Student: One residue on this target stands out: an aspartate, the second of a pair, set in a loop among phenylalanines and isoleucines. The target is the SWIM-type domain-containing protein from Lampyrinae, a group of fireflies, and the sequence shown may be only one domain of it. The binder is an 80-residue miniprotein.
Target sequence: MALVRELSFALLNDAEESYKQNGKFLEEVLQSLHDVFGEVFVKSADFLETGEVVRYETPNAIRAVLKVGNKKEVYTLFDDINFCHCGTFARVLSGEGLLTCEHVLAARLARISGRMKVNRLTDLQYVEFVSDLVDYIKE
Starting binder: QKKKYYKLLVIDHEKDIFYEFQLDSNGKLEPIGSNSPPSKELLESVKAKVQNFLKKNPDKYFKKIDLSDDVKIYIFPSFI

Backbone model:
């Protein structure tokens, strides 16, 4: 499991390098992502087409929080962090063999492809966003 | 090869203070974007508590632990 996880996440780094070189996701990269992430990849791609990933930064851009969502649902994430409070990620946490959820993967793909919108927060608003997330995931 | 790190959120409910840290794979703990840097005592306590917890619990997933009755630590693994 750990080795498979390491190789799977290394594929995302390879996809990022490929995107830098080619300006698009190559078909072979998309196929590899689908082979590794399965249904979660399909859902993440669909989420990118029908929703949005927004990065909210503090004024000095040192801290940020992501909103990944559409009209029906919005999830709060940290960039480059494998965590979400969605039902799919609950299955990751329960050991069902999933590596991540469609929201975390969509956020990573949006980062790779330059599809994040960037908005600003005050430092107080940032703390409120993070506090709401923490309250949401309280035991 | 990219190395795993952890994001830490430390919330002091008594003082109503929020801290954010990054803990790298070498055990280096850095505060993130704080106008009021954490005290040396807090840094040492957080580092000791989190490193001991992770040594006993080499999980790859989110965890919450208590530093004290009023201070909570939330541990998030990096994507890698």
That aspartate is D80. What does the binder do around it?

Tutor: In the starting complex, the binder's Y5 hydrogen-bonds to D80 and packs against D80 and I81. The binder's F79 pairs with D80 backbone to backbone. Nearby, binder residues K7, L9 and F76 cover the target's F78, and F18 lies on Y126, V127 and V130. Every structure and every binding result we discuss is computed, not measured, so whether any of these designs really binds is unknown. "The template" means the best design so far, and each trial is compared with it.

Student: Start with F18→H. F18 is on the binder's second strand, packed on the target's Y126, V127 and V130. Does the substitution make the binder bind better?

Tutor: No, predicted binding stays about the same, and the template is unchanged. H18 keeps only V127. Elsewhere, the binder's D59 gains a salt bridge with the target's R5, and Y61 shifts from L93 toward R5. Those gains may offset the lost packing, though that is an inference.

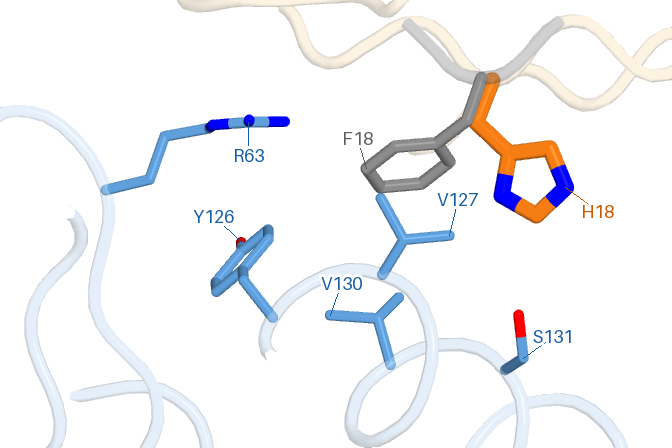
F18→H on the binder, old side chain gray and new one orange, near the target's Y126, V127 and V130 in blue. Each close-up shows one of several predicted models, with close polar atoms joined by dashes; a bond that most other predictions lack is treated as absent in the text.

Student: Next is G33→Y. G33, on the third strand, has no side chain to offer and only grazes the target's I62 and R63. What's the verdict on binding?

Tutor: Unfavorable: the modelled binding is weaker, so the template stays. Y33 does gain contacts, packing on R63 and V127, and Y61 also reaches R5. The contacts don't explain the loss.

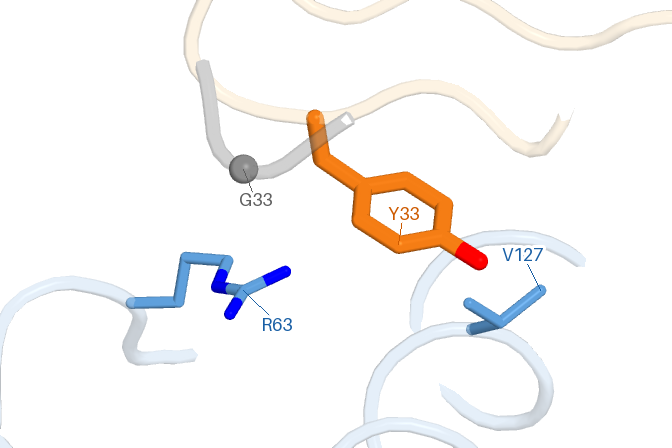
G33→Y on the binder, with the target's R63 and V127.

Student: Now two substitutions together, E20→W and P77→F. E20, on the second strand, hydrogen-bonds to the target's Y126. P77, on the fifth strand, pairs backbone to backbone with N82. I'm curious whether the pair leaves the target bound more firmly than the template does.

Tutor: No, far less firmly, by prediction. The template holds. The model finds no reliable placement for this variant, so there are no new contacts to read. Replacing an acidic side chain with a bulky, greasy one beside Y126 could plausibly hurt, but P77 changed too, and this trial can't separate them.

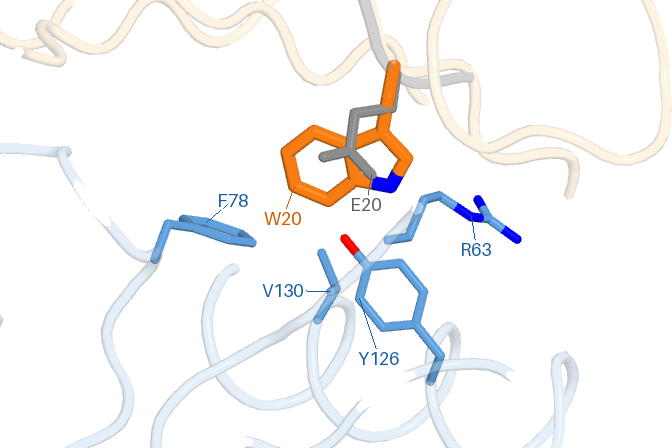
E20→W on the binder, with the target's R63, F78, Y126 and V130.

Student: K60→D comes next. K60 sits in a loop and packs on the target's R5, positive beside positive. Which describes the variant better: a stronger binder than the template, or a weaker one?

Tutor: A stronger one, according to the model, and it becomes the new template. D60 itself only brushes R5. Elsewhere, E20 now packs on Y126, F62 packs on L93, and the K64 side chain hydrogen-bonds to the backbone of I137. A likely reason is charge: an acid suits the neighborhood of an arginine better than a lysine does.

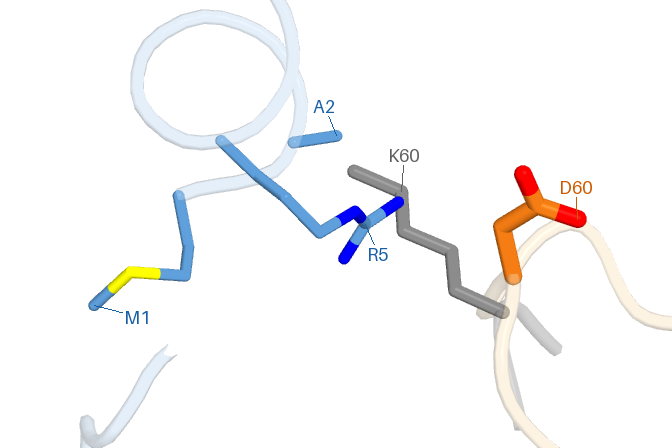
K60→D on the binder, with the target's M1, A2 and R5.

Student: With D60 in place, F18 packs only on the target's V127. Would F18→L make the binder bind better?

Tutor: No, expected binding is about the same, and the template with D60 carries on. L18 packs on V130 instead of V127. One greasy side chain has replaced another on a valine-lined surface, which probably accounts for the small effect.

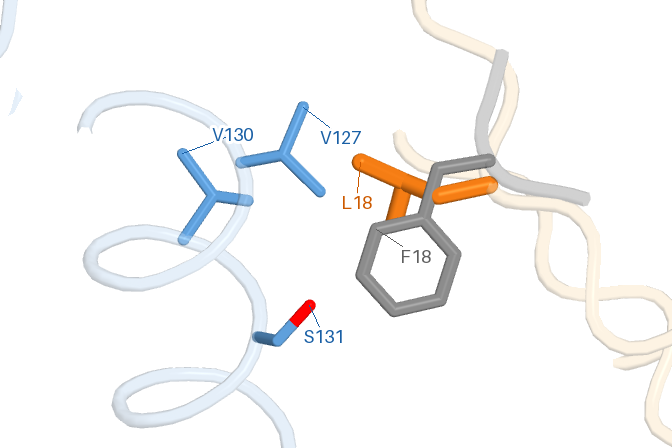
F18→L on the binder, with the target's V127, V130 and S131.

Student: Another pair: L9→D and G33→Q. L9, on the first strand, packs on the target's F78 and V130, while G33 lightly touches R63. What's the binding verdict?

Tutor: Unfavorable: weaker predicted binding, with no change of template. D9 keeps V130 but loses F78. Q33 hydrogen-bonds to D123, through both its side chain and its backbone, and packs on D123, Y126 and V127. Q22 also gains a hydrogen bond to R63, but K64 loses its bond to the backbone of I137. A charge at 9, between greasy residues, may outweigh the new polar contacts, though the trial doesn't isolate it.

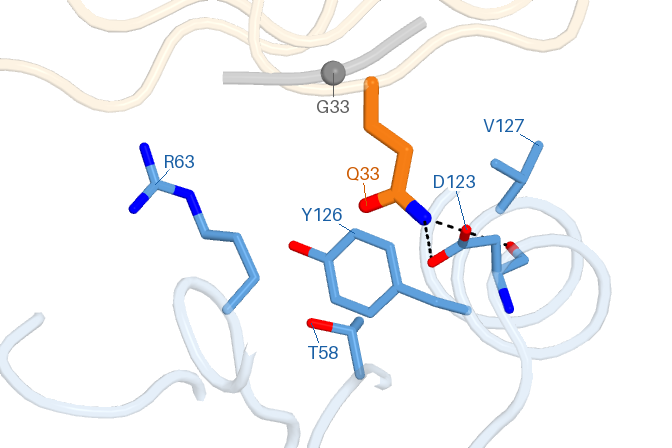
G33→Q on the binder, with the target's R63, D123, Y126 and V127.

Student: Then take L9→N alone, with L9 again on F78 and V130. Does it hold the target more firmly than the template?

Tutor: No, much less firmly, the model says. The template keeps L9. N9 only skims F78, V130 and V134. F62 also loses L93, and K64 loses its bond to the backbone of I137. Here nothing else was changed, so the loss belongs to this substitution. The likely reason is polarity: asparagine is a poor match for a phenylalanine and a valine.

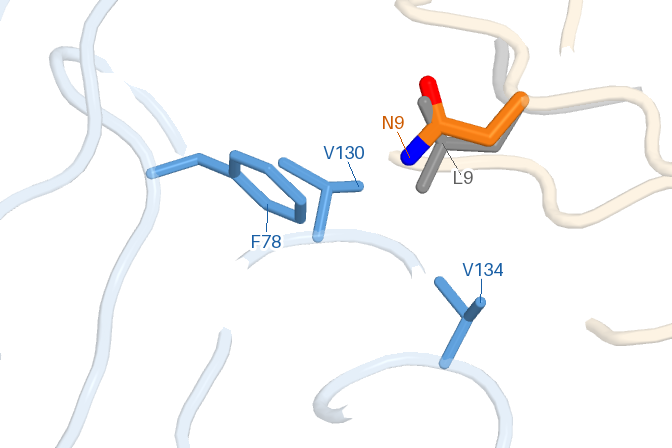
L9→N on the binder, with the target's F78, V130 and V134.

Student: Y74→M and I80→K arrive together. Y74, on the fifth strand, packs on the target's V134, I137 and K138. I80, in the final loop, barely reaches N13. Is the variant a stronger binder than the template, or a weaker one?

Tutor: Neither; it is predicted to bind equivalently, and the template stands. M74 keeps I137 but gives up V134 and K138. K80 lightly meets N13 and D80. The backbone pairing between P77 and N82 also disappears. Methionine is still greasy enough for I137, which may be why so little changes.

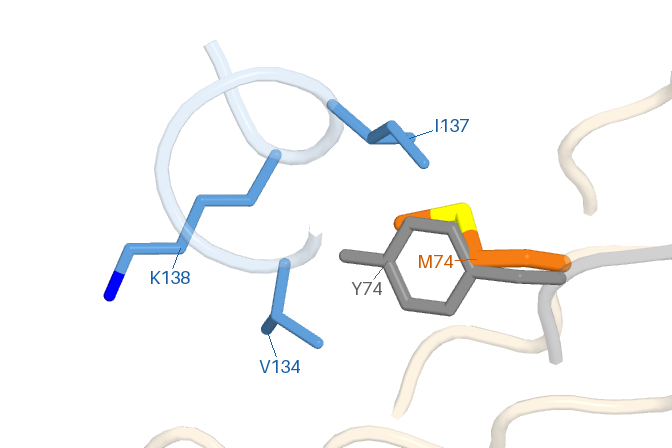
Y74→M on the binder, with the target's V134, I137 and K138.

Student: K2→H is near the start of the binder. K2 forms a salt bridge with the target's E16, but it also sits close to two like charges, R108 and R111. Does histidine improve binding?

Tutor: No, computed binding is about the same, so K2 remains in the template. H2 does little more than graze N13. The substitution gives up an attraction and a repulsion at once, and the two probably cancel.

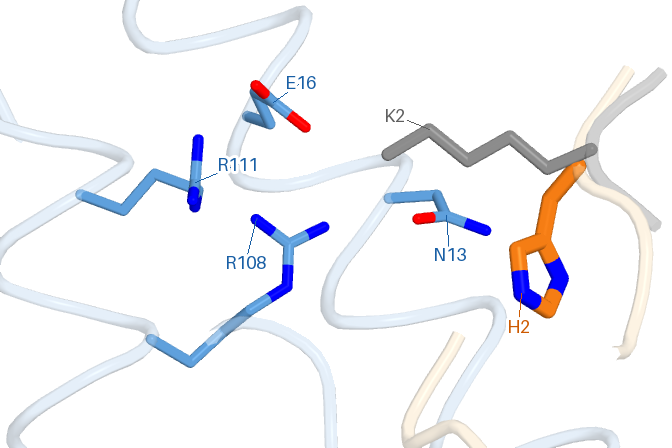
K2→H on the binder, with the target's N13, E16, R108 and R111.

Student: Here is L9→K with Y61→F. L9 still covers F78 and V130. Y61, in a loop, packs on the target's R5, V92 and L93. What's the verdict?

Tutor: Strongly unfavorable: predicted binding is far weaker, and the template is kept. The model settles on no dependable arrangement, so the new contacts are unknown. A lysine's charge at the greasy position 9 is a plausible cause, but this trial alone can't clear Y61→F.

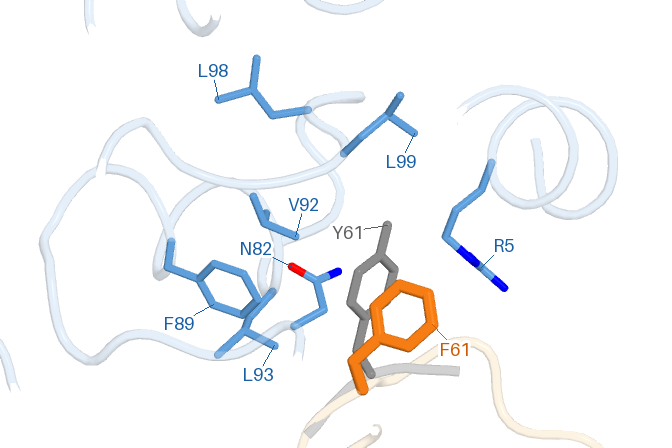
Y61→F on the binder, with the target's R5, F89, V92 and L93.

Student: Y61→F appears once more, this time with I80→N. Y61 has the same three neighbors, and I80 only grazes N13. Is the target bound more firmly than by the template?

Tutor: No, just as firmly, by prediction, and the template doesn't move. F61 keeps V92 and L93 but loses R5. N80 lightly touches F9 and N13, and Y74 lets go of K138. In this template, Y61 makes no hydrogen bond to the target, so losing its hydroxyl probably costs little.

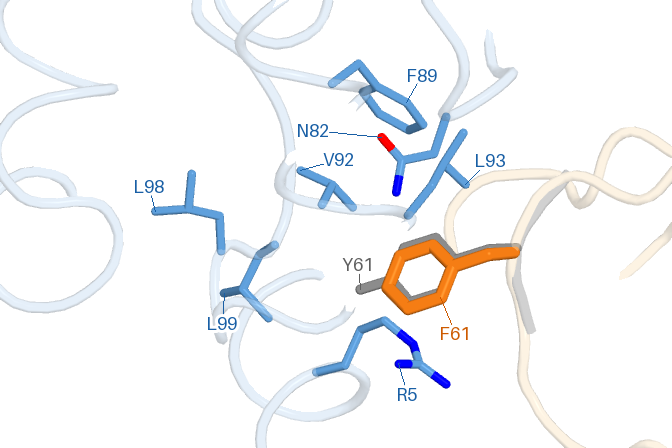
Y61→F on the binder, with the target's R5, N82, V92 and L93.

Student: Next, F76→W and S78→V. F76, on the fifth strand, packs on the target's F78, I81, F83 and I137. S78, in the loop after it, barely contacts D80 and I81. Stronger binder or weaker?

Tutor: A weaker one, the model predicts, so both original residues stay. W76 keeps F78, I81 and F83 but loses I137, while V78 now packs on I81. Y5 loses both its hydrogen bond to D80 and its packing on I81. Tryptophan's extra size may disturb a spot that phenylalanine fills, but S78→V could share the blame.

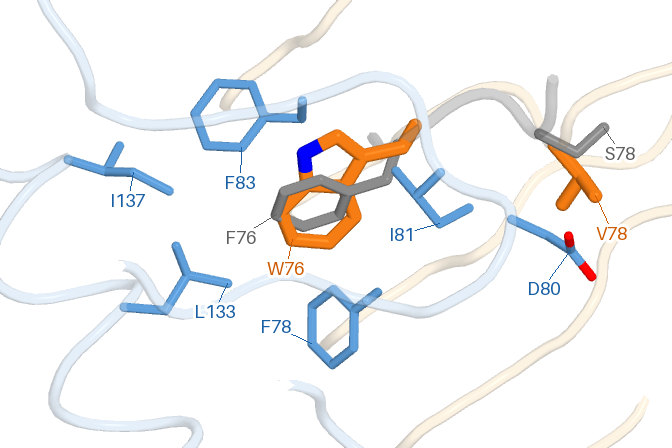
F76→W and S78→V on the binder, with the target's F78, D80, I81, F83 and I137.

Student: P77→K is a single change. P77 pairs with N82 backbone to backbone. Does lysine make the binder bind better?

Tutor: Yes, predicted binding goes up, and K77 joins D60 in the new template. The backbone pairing with N82 survives. Y61 gains a hydrogen bond to R5 and packs on N82, and F18 regains Y126. On the other side, Y61 loses L93, Y5 loses I81, and K64 loses its bond to the backbone of I137. K77 lies near R5, a like charge, so charge doesn't explain the gain, and the contacts leave the cause open.

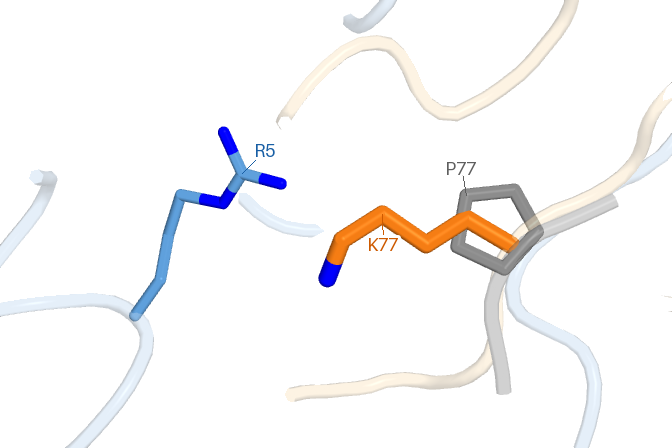
P77→K on the binder, with the target's R5.

Student: E20→Y, then. E20 both hydrogen-bonds to and packs on the target's Y126. What's the verdict?

Tutor: Strongly unfavorable: far weaker modelled binding, and E20 stays in the template. Again, the model gives no trustworthy placement, so no replacement contacts can be described. The substitution stands alone, so the loss is its own. The site probably prefers a slim acidic side chain to a bulky aromatic one, which would also fit the result with tryptophan.

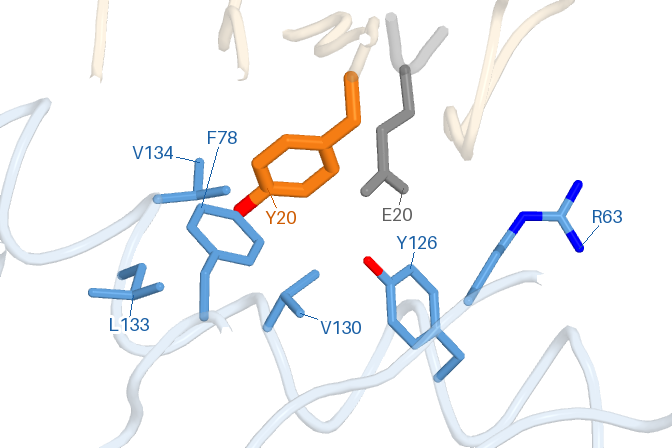
E20→Y on the binder, with the target's R63, F78, Y126 and V130.

Student: Now F18→W with F79→M. F18 packs on Y126 and V127. F79, in the final loop, packs on the target's F9, L12, N82 and V104. I'd like to know whether the pair binds more firmly than the template.

Tutor: Yes, more firmly, by prediction, and both substitutions are carried forward. W18 spans V127, V130 and V134. M79 keeps F9, N82 and V104, drops L12, adds R108, and pairs with D80 backbone to backbone. Y5 regains I81, H13 reaches K138, and E20 packs on R63, while Y74 loses V134. The broad, greasy tryptophan plausibly suits the valines, but the trial doesn't say how much each substitution contributes.

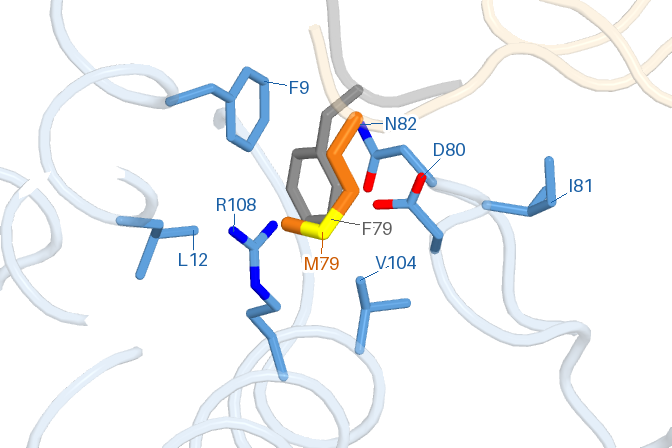
F79→M on the binder, with the target's F9, N82, V104 and R108.

Student: N52→S comes with Y61→F. N52 is on the helix and has no steady contact with the target. Y61 now hydrogen-bonds to R5 and packs on R5, F9, N82, F89 and V92. Stronger or weaker than the template?

Tutor: A much weaker one, the model predicts, and the template is unchanged. F61 packs on R5, F89, V92 and L93, without the hydrogen bond, F9 or N82. S52 makes no steady contact either. Farther away, L9 loses F78, H13 loses K138 and I32 loses I62, while W18 gains S131. The missing hydrogen bond to R5 is a reasonable suspect, since phenylalanine was tolerated when there was none to lose. Still, N52→S came along, so the case isn't closed.

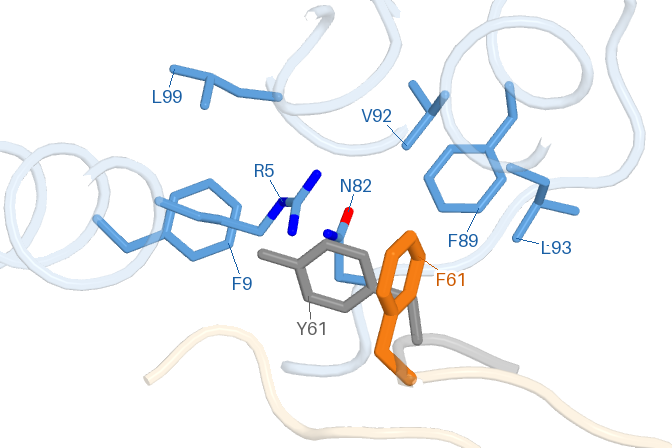
Y61→F on the binder, with the target's R5, F9, N82, F89 and V92.

Student: Which design is best overall?

Tutor: The one carrying K60→D, P77→K, F18→W and F79→M. It is predicted to bind far more strongly than the starting binder, and the model is confident of its interface.
Final binder: QKKKYYKLLVIDHEKDIWYEFQLDSNGKLEPIGSNSPPSKELLESVKAKVQNFLKKNPDDYFKKIDLSDDVKIYIFKSMI

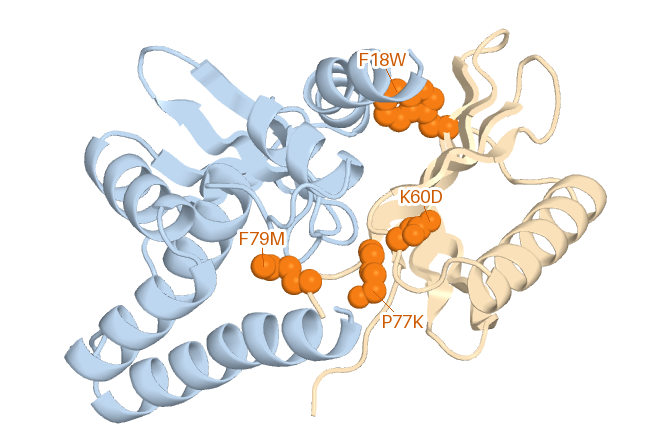
The whole final complex, target pale blue and binder pale orange, with the side chains that differ from the start as orange spheres.

Student: So what does this target want from a binder?

Tutor: The predictions favor a greasy side chain at binder position 9, against the target's F78 and V130. Asparagine alone does great harm there, and the variants with aspartate or lysine also lose, though each had a partner. Position 18 wants something that can lie on V127 and V130: histidine and leucine are tolerated, and tryptophan appears in an improved pair. Keep phenylalanine at 76, with the caution that tryptophan was tested only alongside S78→V.

Around R5, the predictions favor an acid at 60 and a tyrosine at 61 once it hydrogen-bonds to that arginine. Lysine at 77 helps for reasons the contacts don't settle. At 20, keep the glutamate that meets Y126 and, in the final design, forms a salt bridge with R63; avoid large aromatics. Leave G33 alone, since tyrosine there weakens binding even as it adds contacts. Positions 2, 74 and 80 look forgiving in the variants tried. In the final loop, methionine at 79 fits beside F9 and V104, though its own share of the gain is unknown.